The target, a DUF3565 domain-containing protein from Hyphomicrobiales (possibly a single domain of it): MWRLVVEAPFEEDIELAVIDDEGIHALIFPCQRLSGGWANALTGEMLEVHPTHWRAWKMQRCDACDLH

The starting nanobody, numbered sequentially rather than by an antibody scheme: QVQLVESGGGSVQAGGSLRLSCAASGYTADISLLGWFRQAPGKEREGVAALLAGSGPTYYADSVKGRFTVSLDNAKNTVYLQMNSLKPEDTALYYCAAAMTSPPSSSSRSVSIYWGQGTQVTVSA

The site is mostly loop. The target's L27, I28 and F29 form a hydrophobic patch under the binder's CDR1, CDR3 and framework. CDR2 lies against target L42 and the stretch from M59 to L67, while CDR3 follows target E45 to E48. Every structure and outcome here is computed, and nothing was measured. Each round makes swaps in the template, the best binder so far.

Round 1 makes L52F and P57I in CDR2, where the leucine touches target L42 and the proline target R61. The pair ranks higher and becomes the template. The new side chains keep those partners, and binder Y59 gains contact with target P30 and W57. Larger hydrophobic groups may seat the loop better, though neither swap is tested alone.

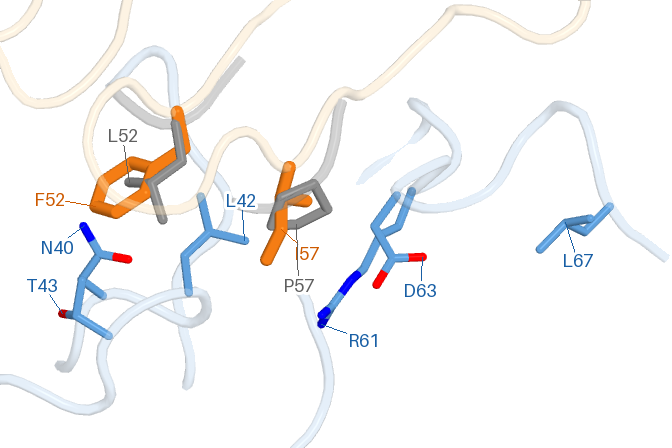
L52F and P57I near target L42 and R61, with old side chains gray, new ones orange and target residues blue. Only one of the repeated predictions is pictured each time, with dashes for its possible hydrogen bonds; some don't hold up in repeat predictions, and the text doesn't count them.

Round 2 brings S108L and R109Y to CDR3. The serine touches target M46; the arginine forms a salt bridge with target E45 and backbone hydrogen bonds with M46 and E48. The modelled interface improves, and both swaps stay. L108 spreads over target M46, L47 and E48, while Y109 keeps the backbone bonds and rests against E45. Added packing apparently outweighs the lost salt bridge.

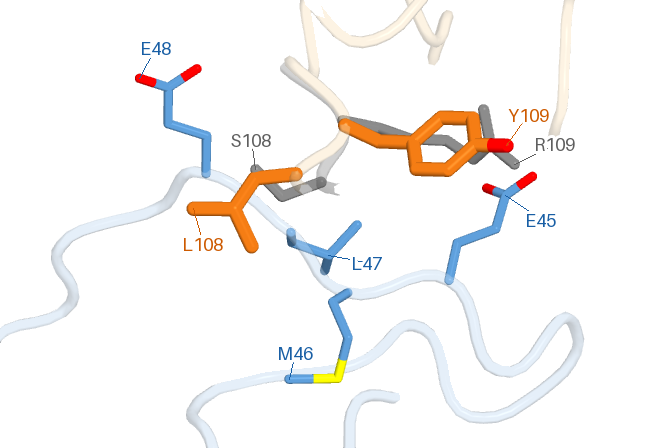
S108L and R109Y beside target E45 to E48.

Round 3 tries F52M and Y109T, replacing rings that lie against target L42 and E45 respectively. Predicted binding is weaker, so neither is kept. Both positions retain their contacts, although binder Y59 leaves target P30. Less aromatic surface may matter, but the contacts do not single out either swap.

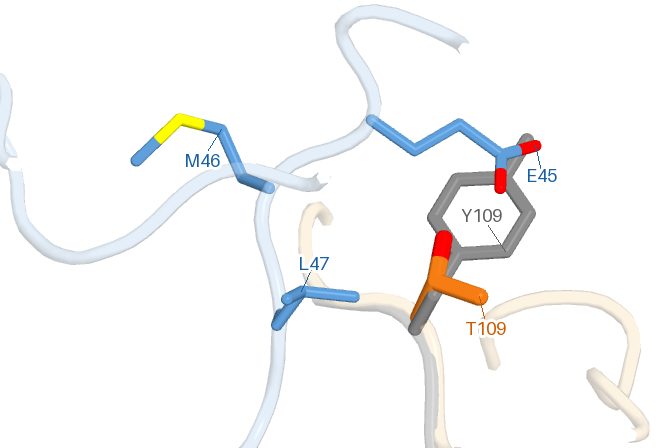
Y109T with target E45, M46 and L47.

Round 4 tests V111M, at a valine nestled against target F29 and L47. The variant ranks far lower and is dropped. It yields no reliable binding mode, so its contacts are unknown. Plausibly the space suits a short, branched side chain and cannot hold methionine.

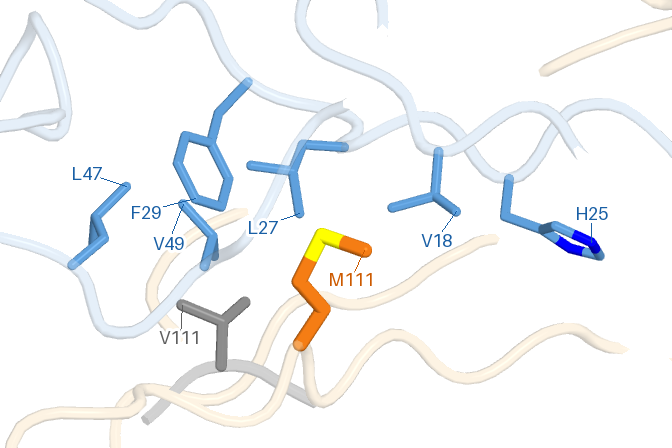
V111M, laid onto the template's pose, among target L27, F29, L47 and V49.

Round 5 makes S110G, removing a hydroxyl that hydrogen-bonds to target E48. This is predicted to be severely damaging, and serine stays. The binder cannot be placed with confidence. Beyond losing the bond, glycine may loosen the backbone next to the target-bound Y109 and V111.

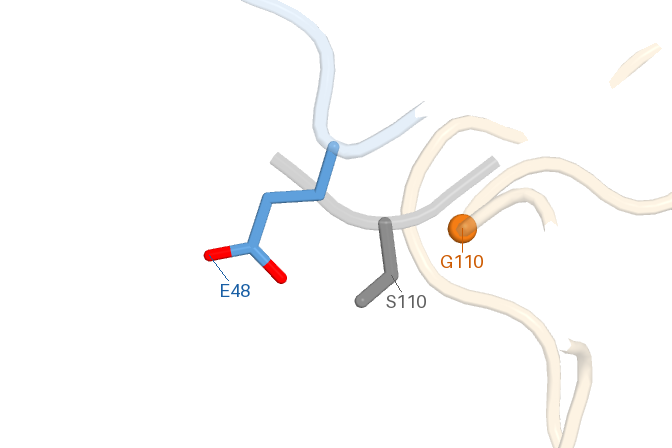
S110G beside target E48.

Round 6 introduces T58L. The threonine hydrogen-bonds to the backbone of target C62 through both its main chain and its side chain. The variant is expected to be a stronger binder and takes over as template. Leucine keeps the main-chain bond and meets target L67, as binder L51 and L72 now do, while binder Y59 loses target P30. A hydrophobic cluster around L67 seems worth more than the hydroxyl.

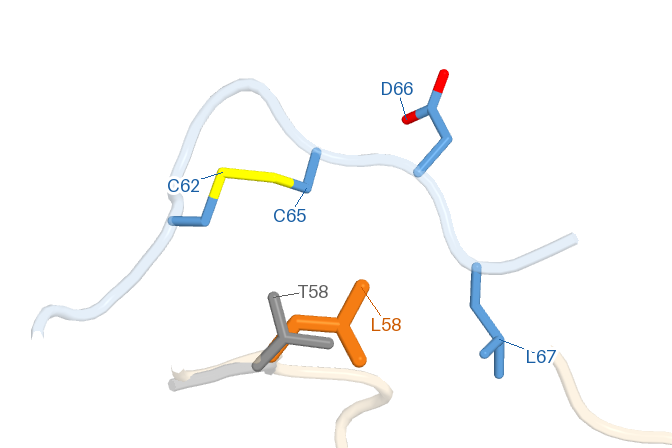
T58L with target C62, C65 and L67.

Round 7 combines F52W and L108P. The phenylalanine by now touches target F29, P30 and L42, and the leucine covers target M46 to E48. The modelled interface deteriorates, and the pair is discarded. W52 holds only L42, P108 makes no lasting contact, and binder Y59 loses target W57. Proline's constrained backbone may fit this stretch poorly, though tryptophan could contribute.

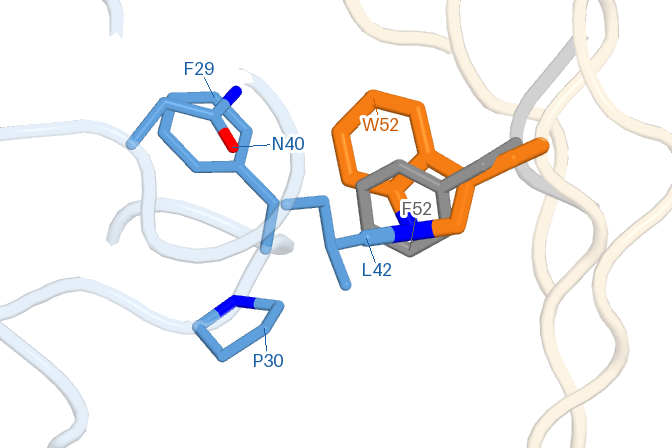
F52W with target F29, P30, N40 and L42.

Round 8 pairs F52W with L108D, starting from the same contacts. The ranking is about level, so the template stands. W52 reaches target F29, N40 and L42, D108 retains the leucine's partners, and binder Y59 again loses target W57. Since tryptophan is tolerated here, proline is the likelier cause of the previous decline.

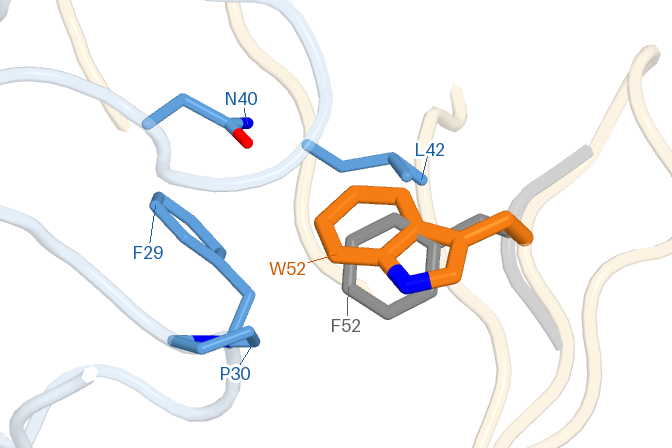
F52W beside target F29, P30, N40 and L42.

Round 9 tries L58I, where leucine bonds to the backbone of target C62 and touches L67. The swap is predicted to be tolerated, without gain, and is not adopted. Isoleucine keeps the bond but leans on target C65, and binder L72 loses target L67. One hydrophobic arrangement appears to stand in for another.

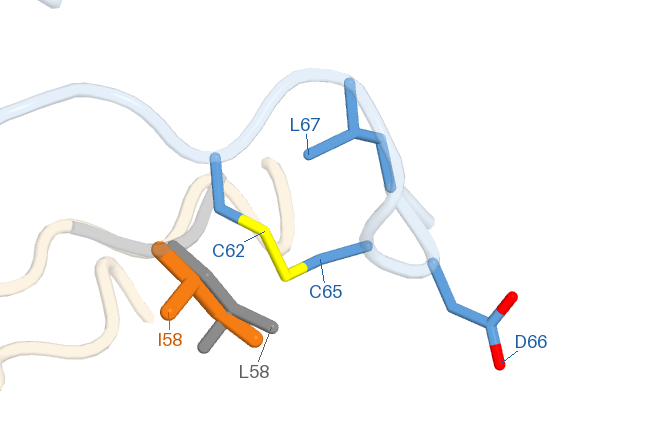
L58I with target C62, C65 and L67.

Round 10 makes Y59T and I113V. The tyrosine spans target L42, W57 and M59 to R61; the isoleucine touches target L27 and I28. Predicted binding is much weaker, and both swaps are rejected. T59 no longer reaches L42 or W57, and V113 misses L27. Shorter side chains probably leave gaps in both patches, but their shares cannot be separated.

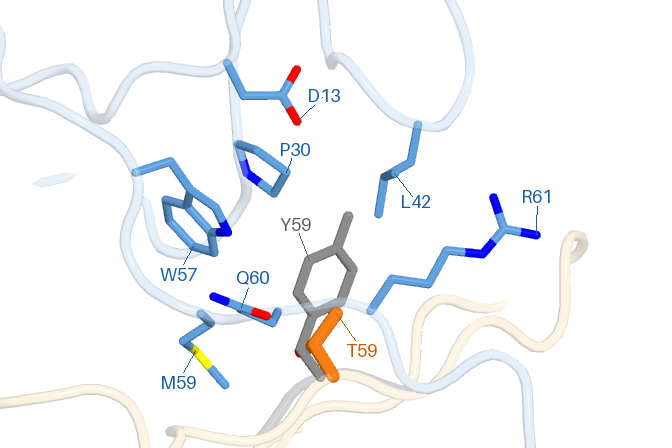
Y59T among target L42, W57, M59, Q60 and R61.

Round 11 tests F52N, taking the ring off target F29, P30 and L42. Predicted binding hardly changes, and phenylalanine remains. Asparagine touches only L42, and binder Y59 loses target W57 and M59. However, binder L33 picks up target L42, A50 meets target M59, and E44 hydrogen-bonds to target W2. This resettling may compensate for the ring.

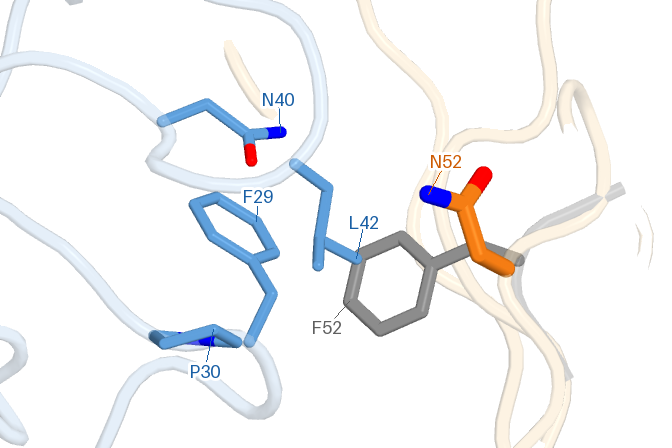
F52N with target F29, P30 and L42.

Round 12 joins F52N to S110T, changing the same ring and the serine bonded to target E48. The variant ranks about the same and is set aside. Packing around N52 shifts much as before, and T110 only grazes E48. The serine's hydrogen bond thus looks dispensable, which points toward flexibility as glycine's problem.

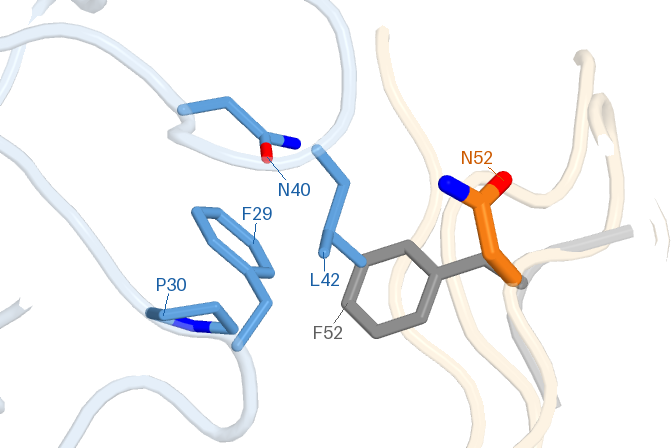
F52N beside target F29, P30, N40 and L42.

Round 13 combines L58I and L108K, at leucines touching target L67 and target M46 to E48 respectively. The modelled interface deteriorates sharply, leaving the template in place. I58 contacts target C65 and L67, and binder L72 again loses L67. K108 merely brushes target E48, and binder Y109 loses its backbone bonds. As L58I alone was neutral, lysine is the likely cause, perhaps by displacing this part of CDR3.

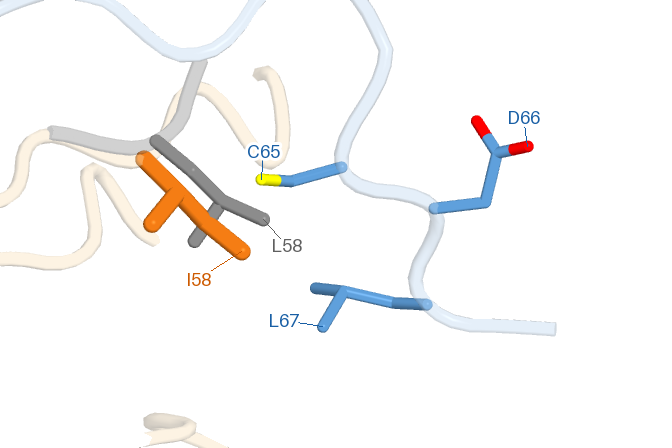
L58I with target C65, D66 and L67.

Round 14 makes G56H, T101I and S110K. The glycine has no persistent partner, the threonine skims target E45, and the serine bonds to target E48. The set is predicted to be advantageous and is carried forward. H56 meets target L67 and I101 meets target F29, while K110 lies only lightly against E48. Extra cover on hydrophobic residues is a plausible reason, though no swap is isolated.

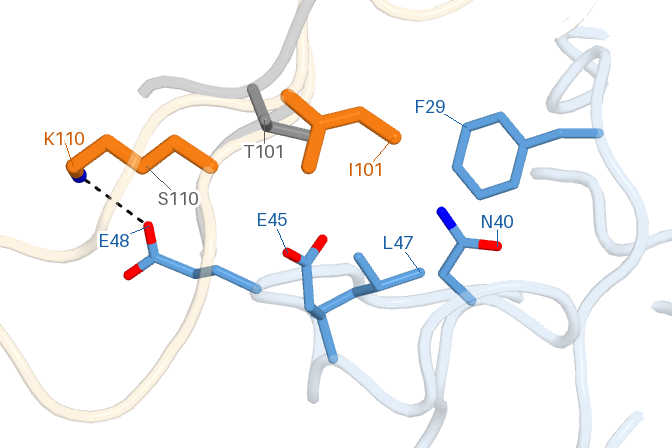
T101I and S110K near target F29, E45 and E48.

Round 15 tries P104G, at a CDR3 proline with no regular target contact. The ranking is essentially unchanged, and proline stays. Glycine makes no steady contact either, suggesting that this part of the loop matters little to the interface.

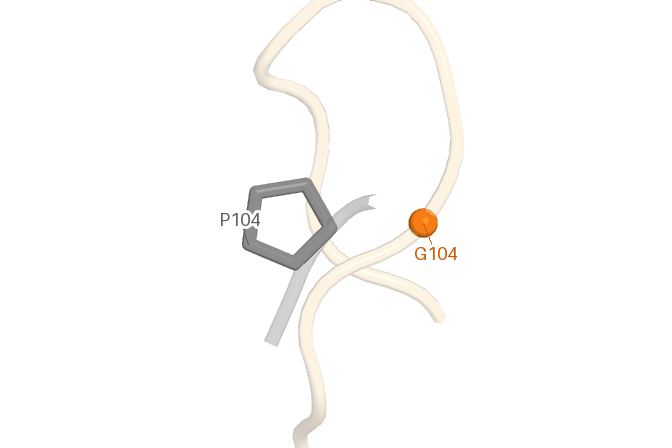
P104G, with no target residue close enough to draw.

Round 16 tests L33V in CDR1, where leucine sits on target I28 and F29. The variant ranks higher and is kept. Valine holds both partners, while binder A97 reaches target I28, A50 reaches target M59, and R45 forms a backbone hydrogen bond with target R55. Binder Y59 loses target L42, and binder D62 loses target Q60. The smaller side chain may let the surfaces settle closer.

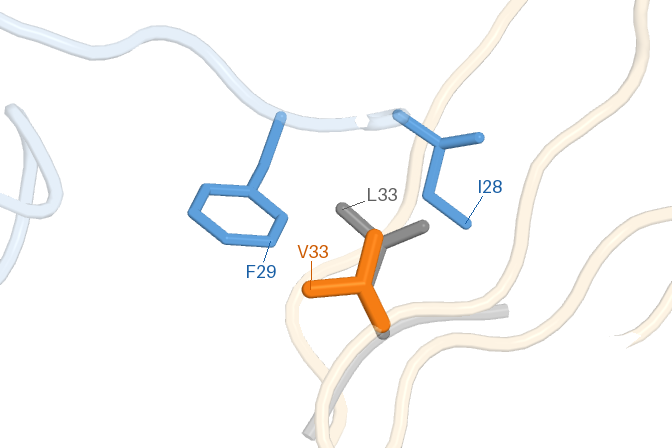
L33V against target I28 and F29.

The best design carries L33V, L52F, G56H, P57I, T58L, T101I, S108L, R109Y and S110K. It ranks far higher than the start, and its interface is predicted with confidence.

Its sequence: QVQLVESGGGSVQAGGSLRLSCAASGYTADISVLGWFRQAPGKEREGVAALFAGSHILYYADSVKGRFTVSLDNAKNTVYLQMNSLKPEDTALYYCAAAMISPPSSSLYKVSIYWGQGTQVTVSA

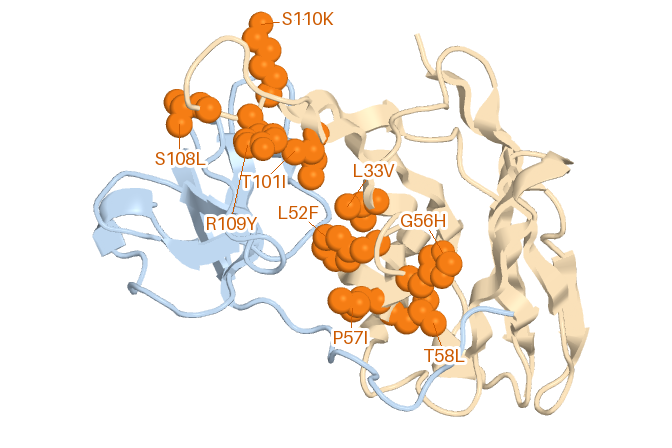
The final complex, target pale blue and binder pale orange, with changed side chains as orange spheres.

The predictions favor closely fitted hydrophobic cover over target L27, I28 and F29: valine at binder positions 33 and 111 and isoleucine at 101 and 113, supported by framework F37 and W115. Along target M59 to L67, they favor the broad ring of binder Y59, leucine or isoleucine at 58, and the backbone bonds from binder positions 58 and 60. Along target E45 to E48, they favor binder L108 and Y109 with the backbone pairing intact, whereas the salt bridge to E45 appears expendable.

Binder position 52 accepts both aromatic and small polar side chains, 104 tolerates glycine, and 110 accommodates serine, threonine or lysine in the combinations tried. The predictions argue against methionine at 111, glycine at 110, and probably proline or lysine at 108, as well as pairing F52M with Y109T or shortening Y59 and I113 together.